# A nanobody against a Xanthomonadaceae LEA-2 protein

The target is a late embryogenesis abundant protein LEA-2 subgroup domain-containing protein from Xanthomonadaceae.

Target sequence: MKHALKLSLAATALALLAACGTGAKRVSPPSAAIQQLTVQANGDWTVDLRLHNFSSVSMRFDSVRLEVSVDEHTAGTLNATPAISIGPTAADVVKVSLKPEGMARIAVADALAGRRSLSYRLQGKVSATPEGASKPREFKVDDRSQLNPAPGLEGVLR

Starting nanobody, numbered sequentially along the chain: QVQLQESGGGLVQPGGSLRLSCAASGRISSIHTMSWFRQAPGKEREFVAVATRGDRFKFYADSVQGRFTVSRDDAKNTVYLQMNSLKPEDTAVYYCAIRLSGHDRDEADYWGQGTQVTVSS

The two are predicted to dock like this:
């Protein structure tokens, strides 16, 4: 009887530890970055937008609306409805086209011509639905980084 | 000190052509970009075209793509804008702007005074 109680308490404690250590869903804000910016012949941009899911569950990315600035010049808004699922702690890339404003066009041309870094900022919102959820969640994004002219690739910054 | 002088503006009928020039003079280092902007009455200044050194990259606003051509003569520090198939909507003051190497603060380093283009029947 005392041995059965000790085994029962040990089994209960192990079960409680398993429950405490198992699979609590964590939904965390995603991040966004420019993996690559390609300047087309007409001066428009193709932006390879990297979305990173930091959650412990798969997230379906429903919409992206991000203002882009380069060298402090507003370029415009990246709008996309990616409709892709990104696994836990994973990232994926969405291609988005942008017709940038004139001063942003000059800033990119200057960076390419001068072989210099181009600073950027992404500000806005990302909507994503956690796996198993019925409603999307909205997340604010505000990320800054730099791009460099890619050696050997004309009109490309990464 | 850098000075920019635009020329070649004027009055032209719809469908006509004009060629604008902008010469940069003064203490000039390497010119990274030479650009054209325009401003119609009551509107904000808008981008028209840009050429990088050696004409390696050229970019145009959608409204002028296929009708306007930008080019540079780097030996003369001069940029040109060939404007074909002109429309009344192209009526504006056209400004030249340049960016020199080593500048990191301004939207454009130096601006010209502008030249008027009027497209009217």
């Amino acid at each position: 009887m005392k041995h059965a109680l000790k085994l029962s308490l040990a089994a209960t404690a192990l079960a409680l530890l398993a429950a405490c250590g198992t699979g609590a869903k964590r939904v965390s804000p995603p991040s966004a970055a420019i993996q690559q910016l390609t300047v087309q012949a007409n001066g428009d941009w193709t932006v390879d937008l990297r979305l990173h899911n930091f959650s412990s569950v798969s997230m379906r990315f429903d919409s992206v609306r991000l203002e882009v600035s380069v060298d402090e010049h507003t370029a415009g808004t990246l709008n996309a409805t990616p409709a892709i699922s990104i696994g836990p702690t994973a990232a994926d890339v969405v291609k988005v086209s942008l017709k940038p404003e004139g001063m942003a066009r000059i800033a990119v041309a200057d960076a390419l011509a001068g072989r210099r870094s181009l600073s950027y900022r992404l500000q806005g919102k990302v909507s994503a639905t956690p796996e198993g959820a019925s409603k999307p969640r909205e997340f604010k994004v505000d990320d800054r980084s730099q791009l460099n002219p890619a050696p050997g690739l004309e009109g490309v910054l990464r | 000190q850098v000075q920019l002088q635009e020329s070649g503006g004027g009055l032209v009928q719809p469908g006509g052509s004009l060629r604008l020039s902008c010469a940069a003079s003064g203490r000039i280092s390497s010119i990274h970009t030479m650009s054209w902007f325009r401003q119609a009455p009551g509107k904000e200044r808008e981008f028209v075209a840009v050429a990088t050194r050696g004409d390696r990259f050229k970019f145009y606003a959608d409204s002028v793509q296929g009708r306007f051509t930008v080019s540079r003569d780097d030996a003369k520090n001069t940029v040109y804008l060939q404007m074909n198939s002109l429309k009344p909507e192209d009526t504006a003051v056209y400004y030249c702007a340049i960016r020199l190497s080593g500048h990191d603060r301004d939207e454009a380093d130096y601006w010209g005074q502008g030249t008027q283009v009027t497209v009217s029947s």

All structures and binding effects described here are computed predictions, not measurements.

## R105P

Replacing the binder's R105, in CDR3, with proline is predicted to weaken binding. The arginine has no lasting contact with the target, yet the mutant cannot be placed with confidence. Proline restricts the backbone and may alter the loop's shape, but the contacts offer no explanation. The starting design is kept.

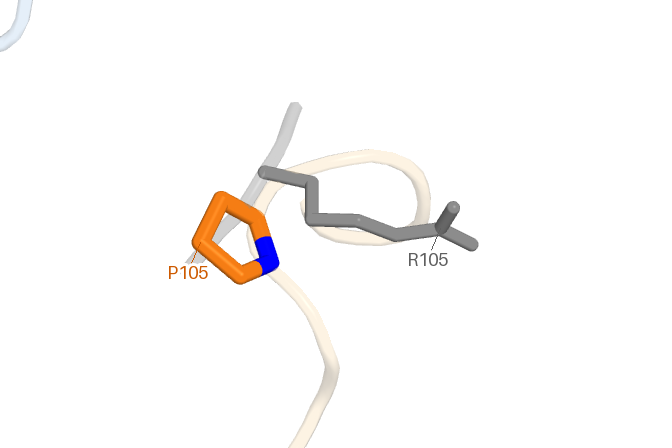
The binder's R105P edit, with no target residue near enough to draw; close-ups show the old side chain in gray, the new one in orange and target residues in blue. Only one of the repeated predictions is pictured each time, with dashes for its possible hydrogen bonds; the text follows the consensus of the predictions, so the two can differ.

## T52N

With T52N in CDR2, the modelled interaction gets much weaker. The binder's T52 rests against A109 and A113, a turn apart on a target helix, and the mutant has no reliable pose. Two alanines offer a small nonpolar surface, which probably suits threonine's methyl group better than a polar amide. T52 stays.

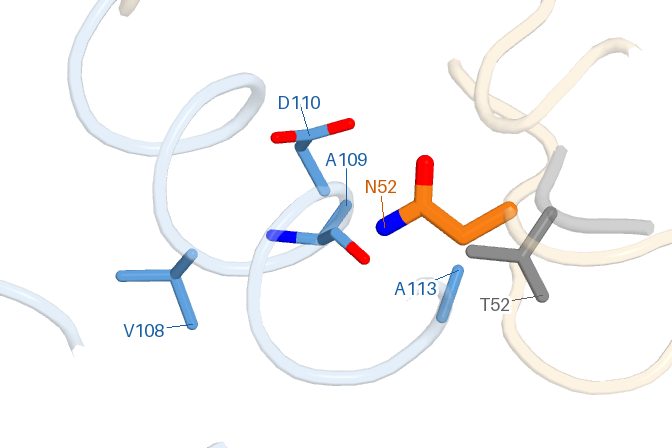
T52N laid onto the earlier design's pose, beside target V108, A109, D110 and A113.

## F59Q

F59Q, also in CDR2, is predicted to weaken binding greatly. The binder's F59 spans V39 and G43 on the target's strands and A109 on its helix. With glutamine, no convincing complex emerges. A flexible polar side chain seems a poor substitute for a flat ring on this largely nonpolar patch, and the edit is dropped.

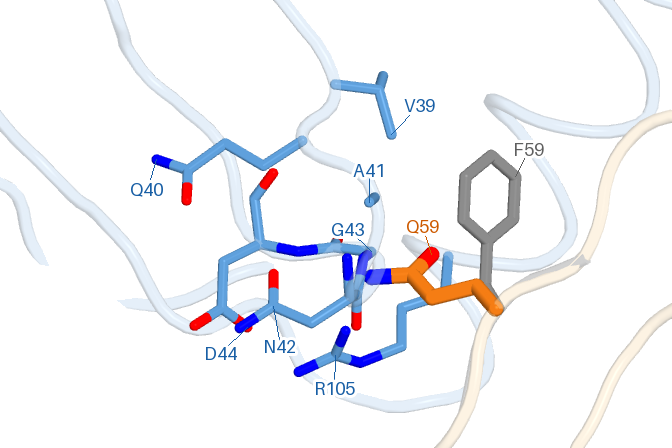
F59Q superimposed on the earlier design's pose, with target V39 through D44 and R105.

## S35D

The modelled interaction becomes far weaker when the binder's S35, in CDR1, turns into aspartate. Serine only grazes the target's I106, and the mutant's placement is uncertain. A carboxylate next to isoleucine would likely lose water without gaining a charged partner. The starting design remains the best so far.

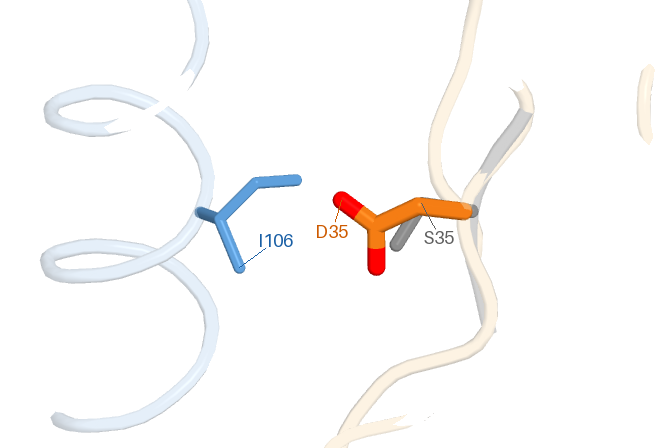
S35D overlaid on the earlier design's pose, next to target I106.

## F59T

Threonine in place of the binder's F59 brings a large predicted loss of binding. The ring's packing against target V39, G43 and A109 gives way to a complex with no dependable pose. Threonine is probably too short to bridge strands and helix, so F59 is retained.

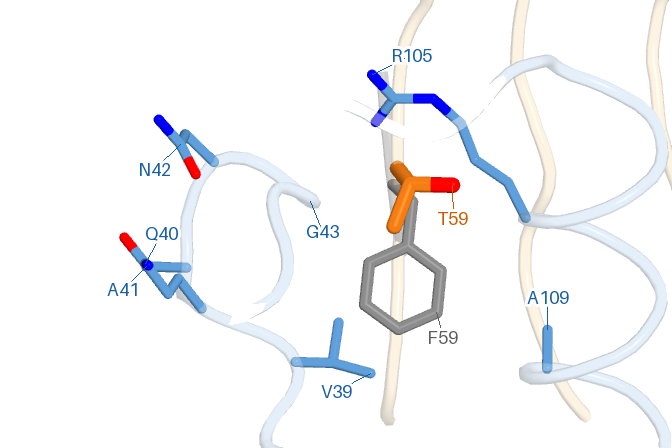
F59T among target V39 through G43, R105 and A109.

## F59V

F59V likewise makes the modelled interaction much weaker, and is discarded. Valine is wholly nonpolar, but this mutant also lacks a credible pose. Hydrophobicity alone therefore appears insufficient for the patch formed by target V39, G43 and A109, where the ring's reach and breadth probably matter too.

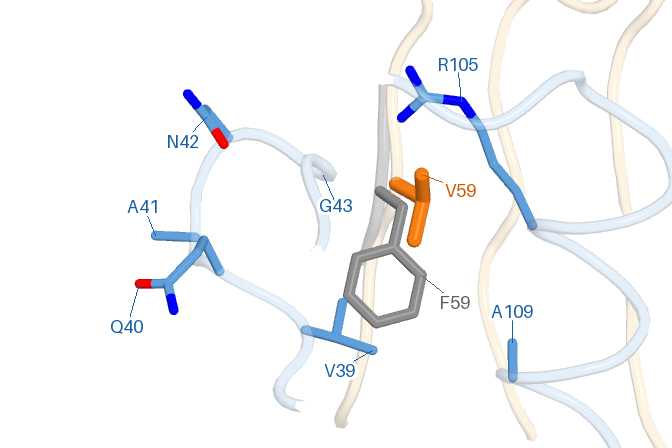
F59V with target V39 through G43, R105 and A109.

## D55N

D55N, in CDR2, is predicted to strengthen binding. Neither aspartate nor asparagine holds a steady contact with the target here. The differences lie in CDR3, where the binder's R105 gains a salt bridge to target D71 while also approaching the like-charged target R116. Removing a negative charge may suit a site containing the target's D110 and E154, though no direct contact shows this. The mutant becomes the best design so far.

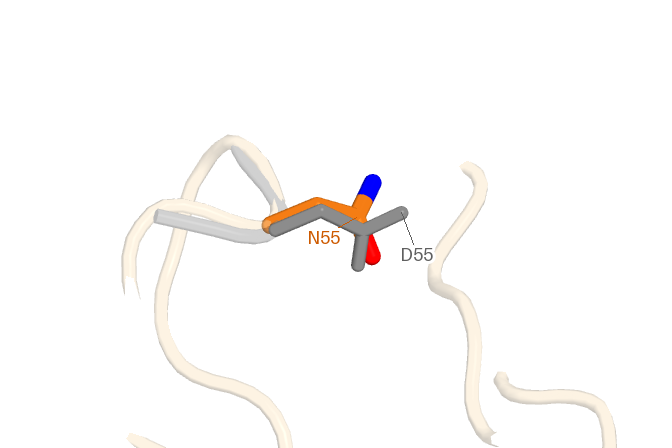
D55N, with no target residue close enough to be shown.

## F59S

On the design carrying D55N, F59S is predicted to weaken binding sharply. Where the binder's ring covers target V39, G43 and A109, serine can offer very little surface, and the mutant finds no trustworthy pose. This fits the apparent need for nonpolar bulk, and F59 stays.

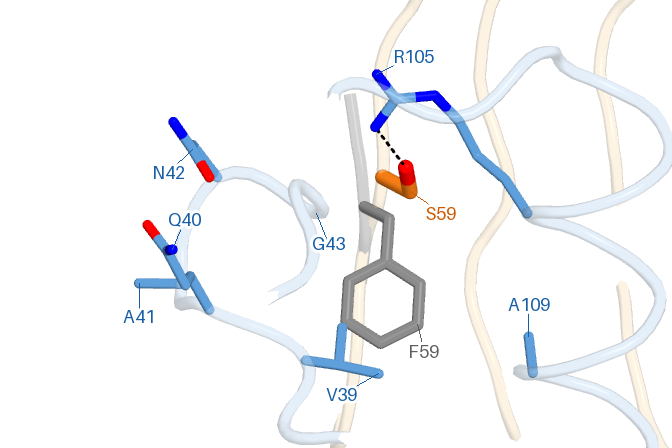
F59S alongside target V39 through G43, R105 and A109.

## F57M

The modelled interaction gets weaker with F57M in CDR2. The binder's F57 lies against L112 on the target helix and E154 and G155 in a nearby loop. Methionine keeps L112 and E154 but loses G155. Glycine leaves its backbone exposed, and a broad ring plausibly covers it better than a slender chain does. The edit is not kept.

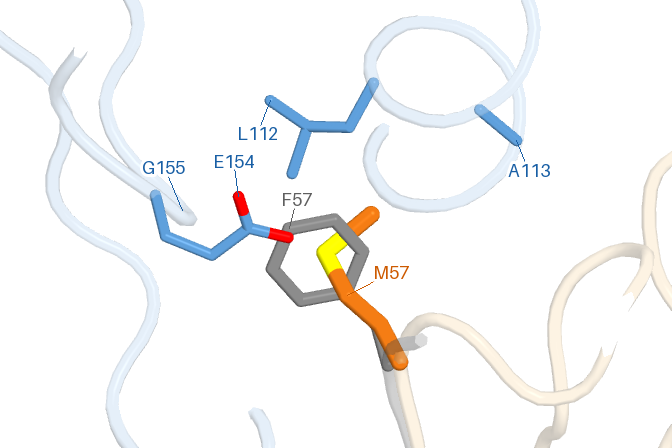
F57M near target L112, A113, E154 and G155.

## S35T

S35T in CDR1 is predicted to strengthen binding. Serine's glancing touch on target I106 becomes proper packing with threonine. Elsewhere, the binder's V50 stops packing against I106, and its H32 against target D110. The added methyl group probably fills a small gap beside the isoleucine without introducing charge. The best design so far now carries S35T/D55N.

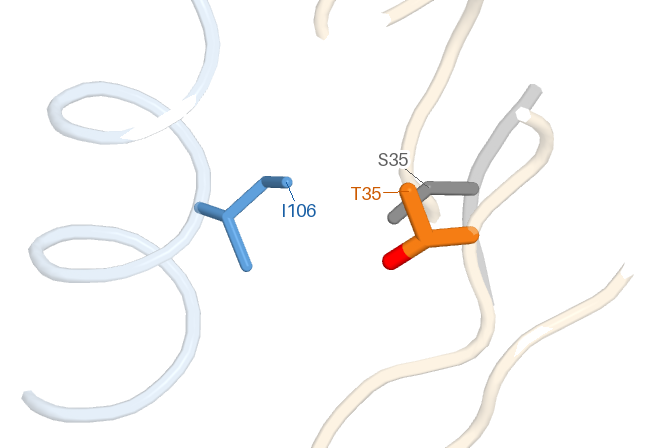
S35T beside target I106.

## F59T again

Applied to S35T/D55N, F59T once more leaves the modelled interaction far weaker. The binder's F59 now packs against the target's R105 as well as V39, G43 and A109, whereas the threonine mutant cannot be positioned reliably. The accepted edits do not seem to make the ring dispensable, and it remains.

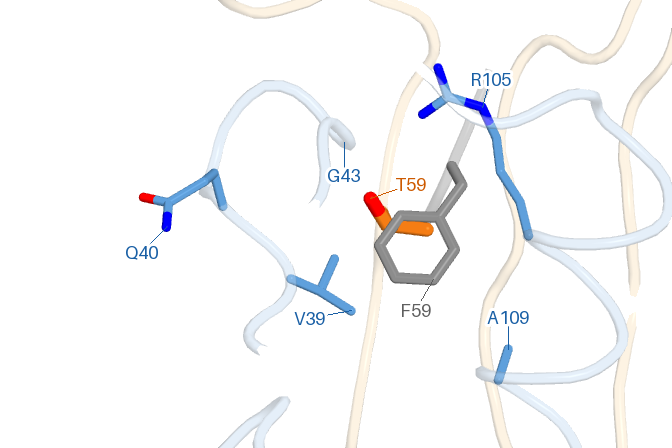
F59T with target V39, Q40, G43, R105 and A109.

## R105H

Changing the binder's R105 to histidine leaves predicted binding about the same. In the best design so far, this CDR3 arginine merely brushes target E72, while histidine packs against the neighbouring D71. The lack of an effect suggests that neither the full positive charge nor this new contact counts for much. The edit is not adopted.

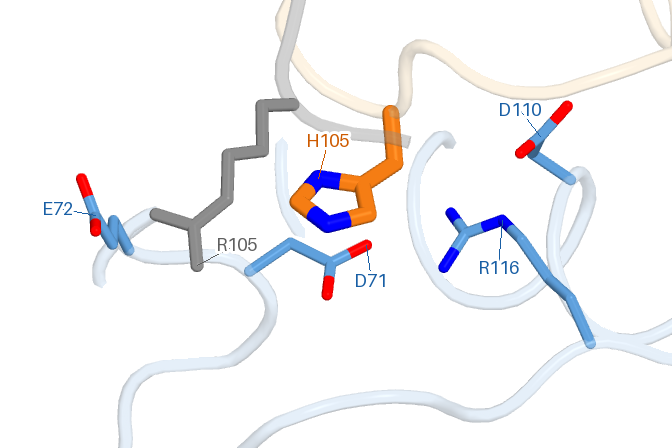
R105H with target D71, E72, D110 and R116.

## R105P again

On S35T/D55N, the binder's R105P edit is predicted to strengthen binding. Proline gives up the faint touch on target E72 and makes no steady contact of its own. In the framework, D62 gains a hydrogen bond to target N42, while F37 loses its packing on target M103 and F47 on target I106.

These shifts do not clearly account for the gain. Since the same edit is unfavourable in the starting design, its effect seems to depend on the surrounding sequence, perhaps through the shape of CDR3. S35T/D55N/R105P becomes the best design so far.

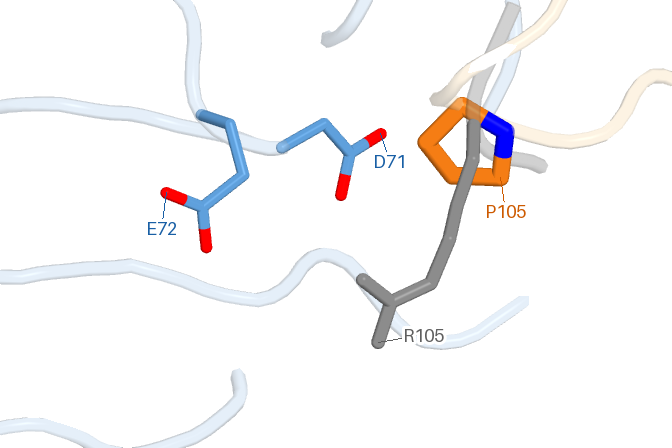
R105P near target D71 and E72.

## F57R

A large predicted loss of binding follows from F57R. The binder's F57 packs against target L112, E154 and G155, and the arginine mutant yields no reliable complex. Arginine could in principle pair with E154, but it would also put a charge beside L112. Together with the methionine result, this suggests that the pocket prefers a flat, nonpolar ring. F57 is retained.

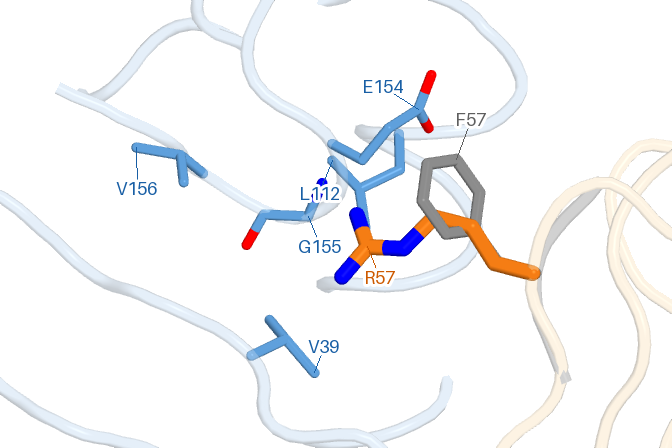
F57R laid onto the earlier design's pose, with target V39, L112, E154, G155 and V156.

## H32N

With H32N in CDR1, the modelled interaction gets much stronger. The binder's H32 hydrogen-bonds to target D110 and packs against A113 and G114 at the end of the helix. Asparagine keeps the hydrogen bond and the A113 contact but lets go of G114.

Further along the interface, the binder's F37 regains target M103, F47 regains target I106 and F59 packs against target R105, while D62 loses its hydrogen bond to target N42. The smaller amide may satisfy D110 while letting the aromatic side chains settle more closely on the helix. H32N joins the best design so far.

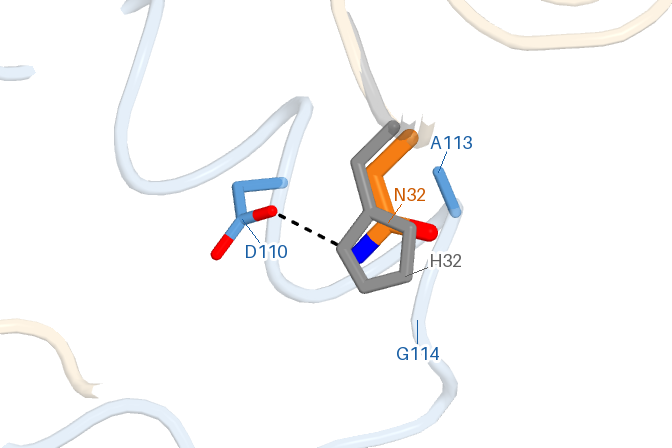
H32N beside target D110, A113 and G114.

## R56Y

R56Y, in CDR2, is predicted to weaken binding substantially. The binder's R56 forms a salt bridge with target E154, whereas tyrosine finds no lasting partner. The binder's R99 gains a salt bridge to target D110, but F47 and F59 lose their packing on target I106 and R105, respectively. The charge pair with E154 probably helps hold the binder in place, and R56 stays.

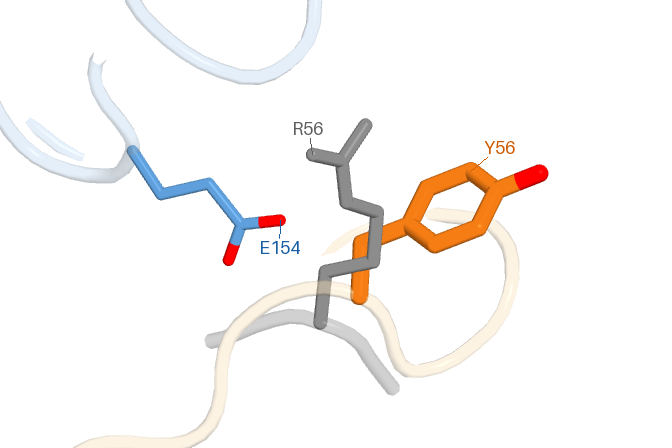
R56Y next to target E154.

## T35F

The modelled interaction gets far weaker when the binder's T35 becomes phenylalanine. Threonine packs against target I106, but the mutant has no dependable pose. A gap that accepts an extra methyl group is likely too tight for a phenyl ring, so T35 is kept.

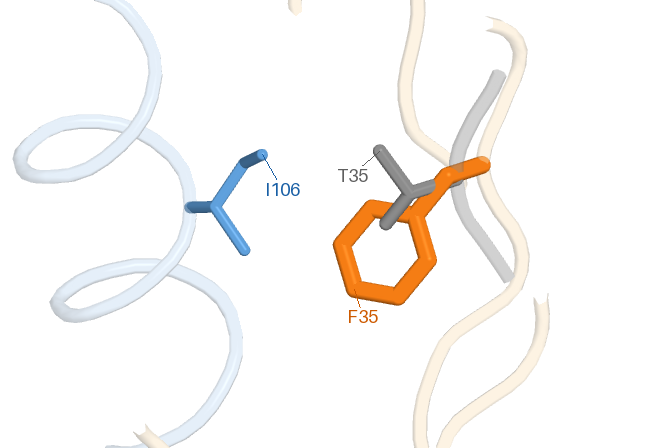
T35F beside target I106.

## The resulting design

The best design overall carries H32N/S35T/D55N/R105P. It is predicted to bind much more strongly than the starting nanobody, and its interface is modelled with confidence.

Final sequence: QVQLQESGGGLVQPGGSLRLSCAASGRISSINTMTWFRQAPGKEREFVAVATRGNRFKFYADSVQGRFTVSRDDAKNTVYLQMNSLKPEDTAVYYCAIRLSGHDPDEADYWGQGTQVTVSS

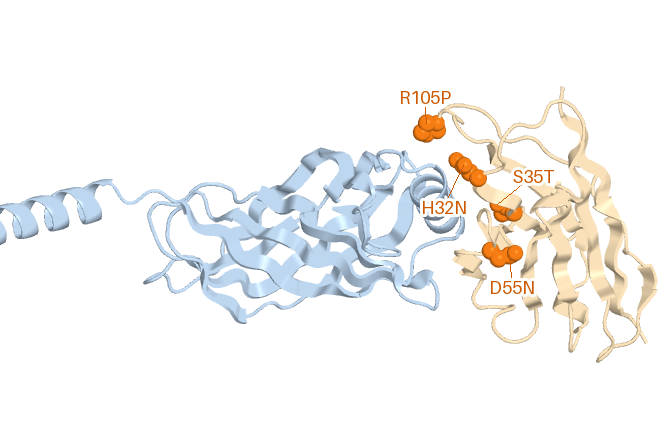
The whole final complex, with the target in pale blue, the binder in pale orange and side chains that differ from the start as orange spheres.

## What this target wants from a binder

The predictions favor a binder that covers the target helix from G102 to G114, with aromatic rings on its nonpolar face and margins. The binder's F59 links that helix to target V39 and G43, and F57 lies between target L112 and the loop at E154 and G155. Smaller or more polar replacements for F59, and flexible ones for F57, all weaken predicted binding. Framework F37 and F47 cover target G102, M103, R105 and I106, although neither is tested by an edit.

Close against the helix, compact, uncharged side chains are favored. The binder's T35 fits target I106, and T52 fits target A109 and A113, with T33 and V50 also meeting A109. Charge or bulk at binder position 35 and an amide at 52 are best avoided.

Around this core, the predictions favor a small hydrogen-bond donor, N32, facing target D110 and a positive R56 facing target E154. The final model also pairs the binder's D62 with target K99, and its R53 with the backbone of target A113. A neutral N55 and, in this background, P105 are preferred for reasons the contacts leave unclear, so they are less certain guides for another binder.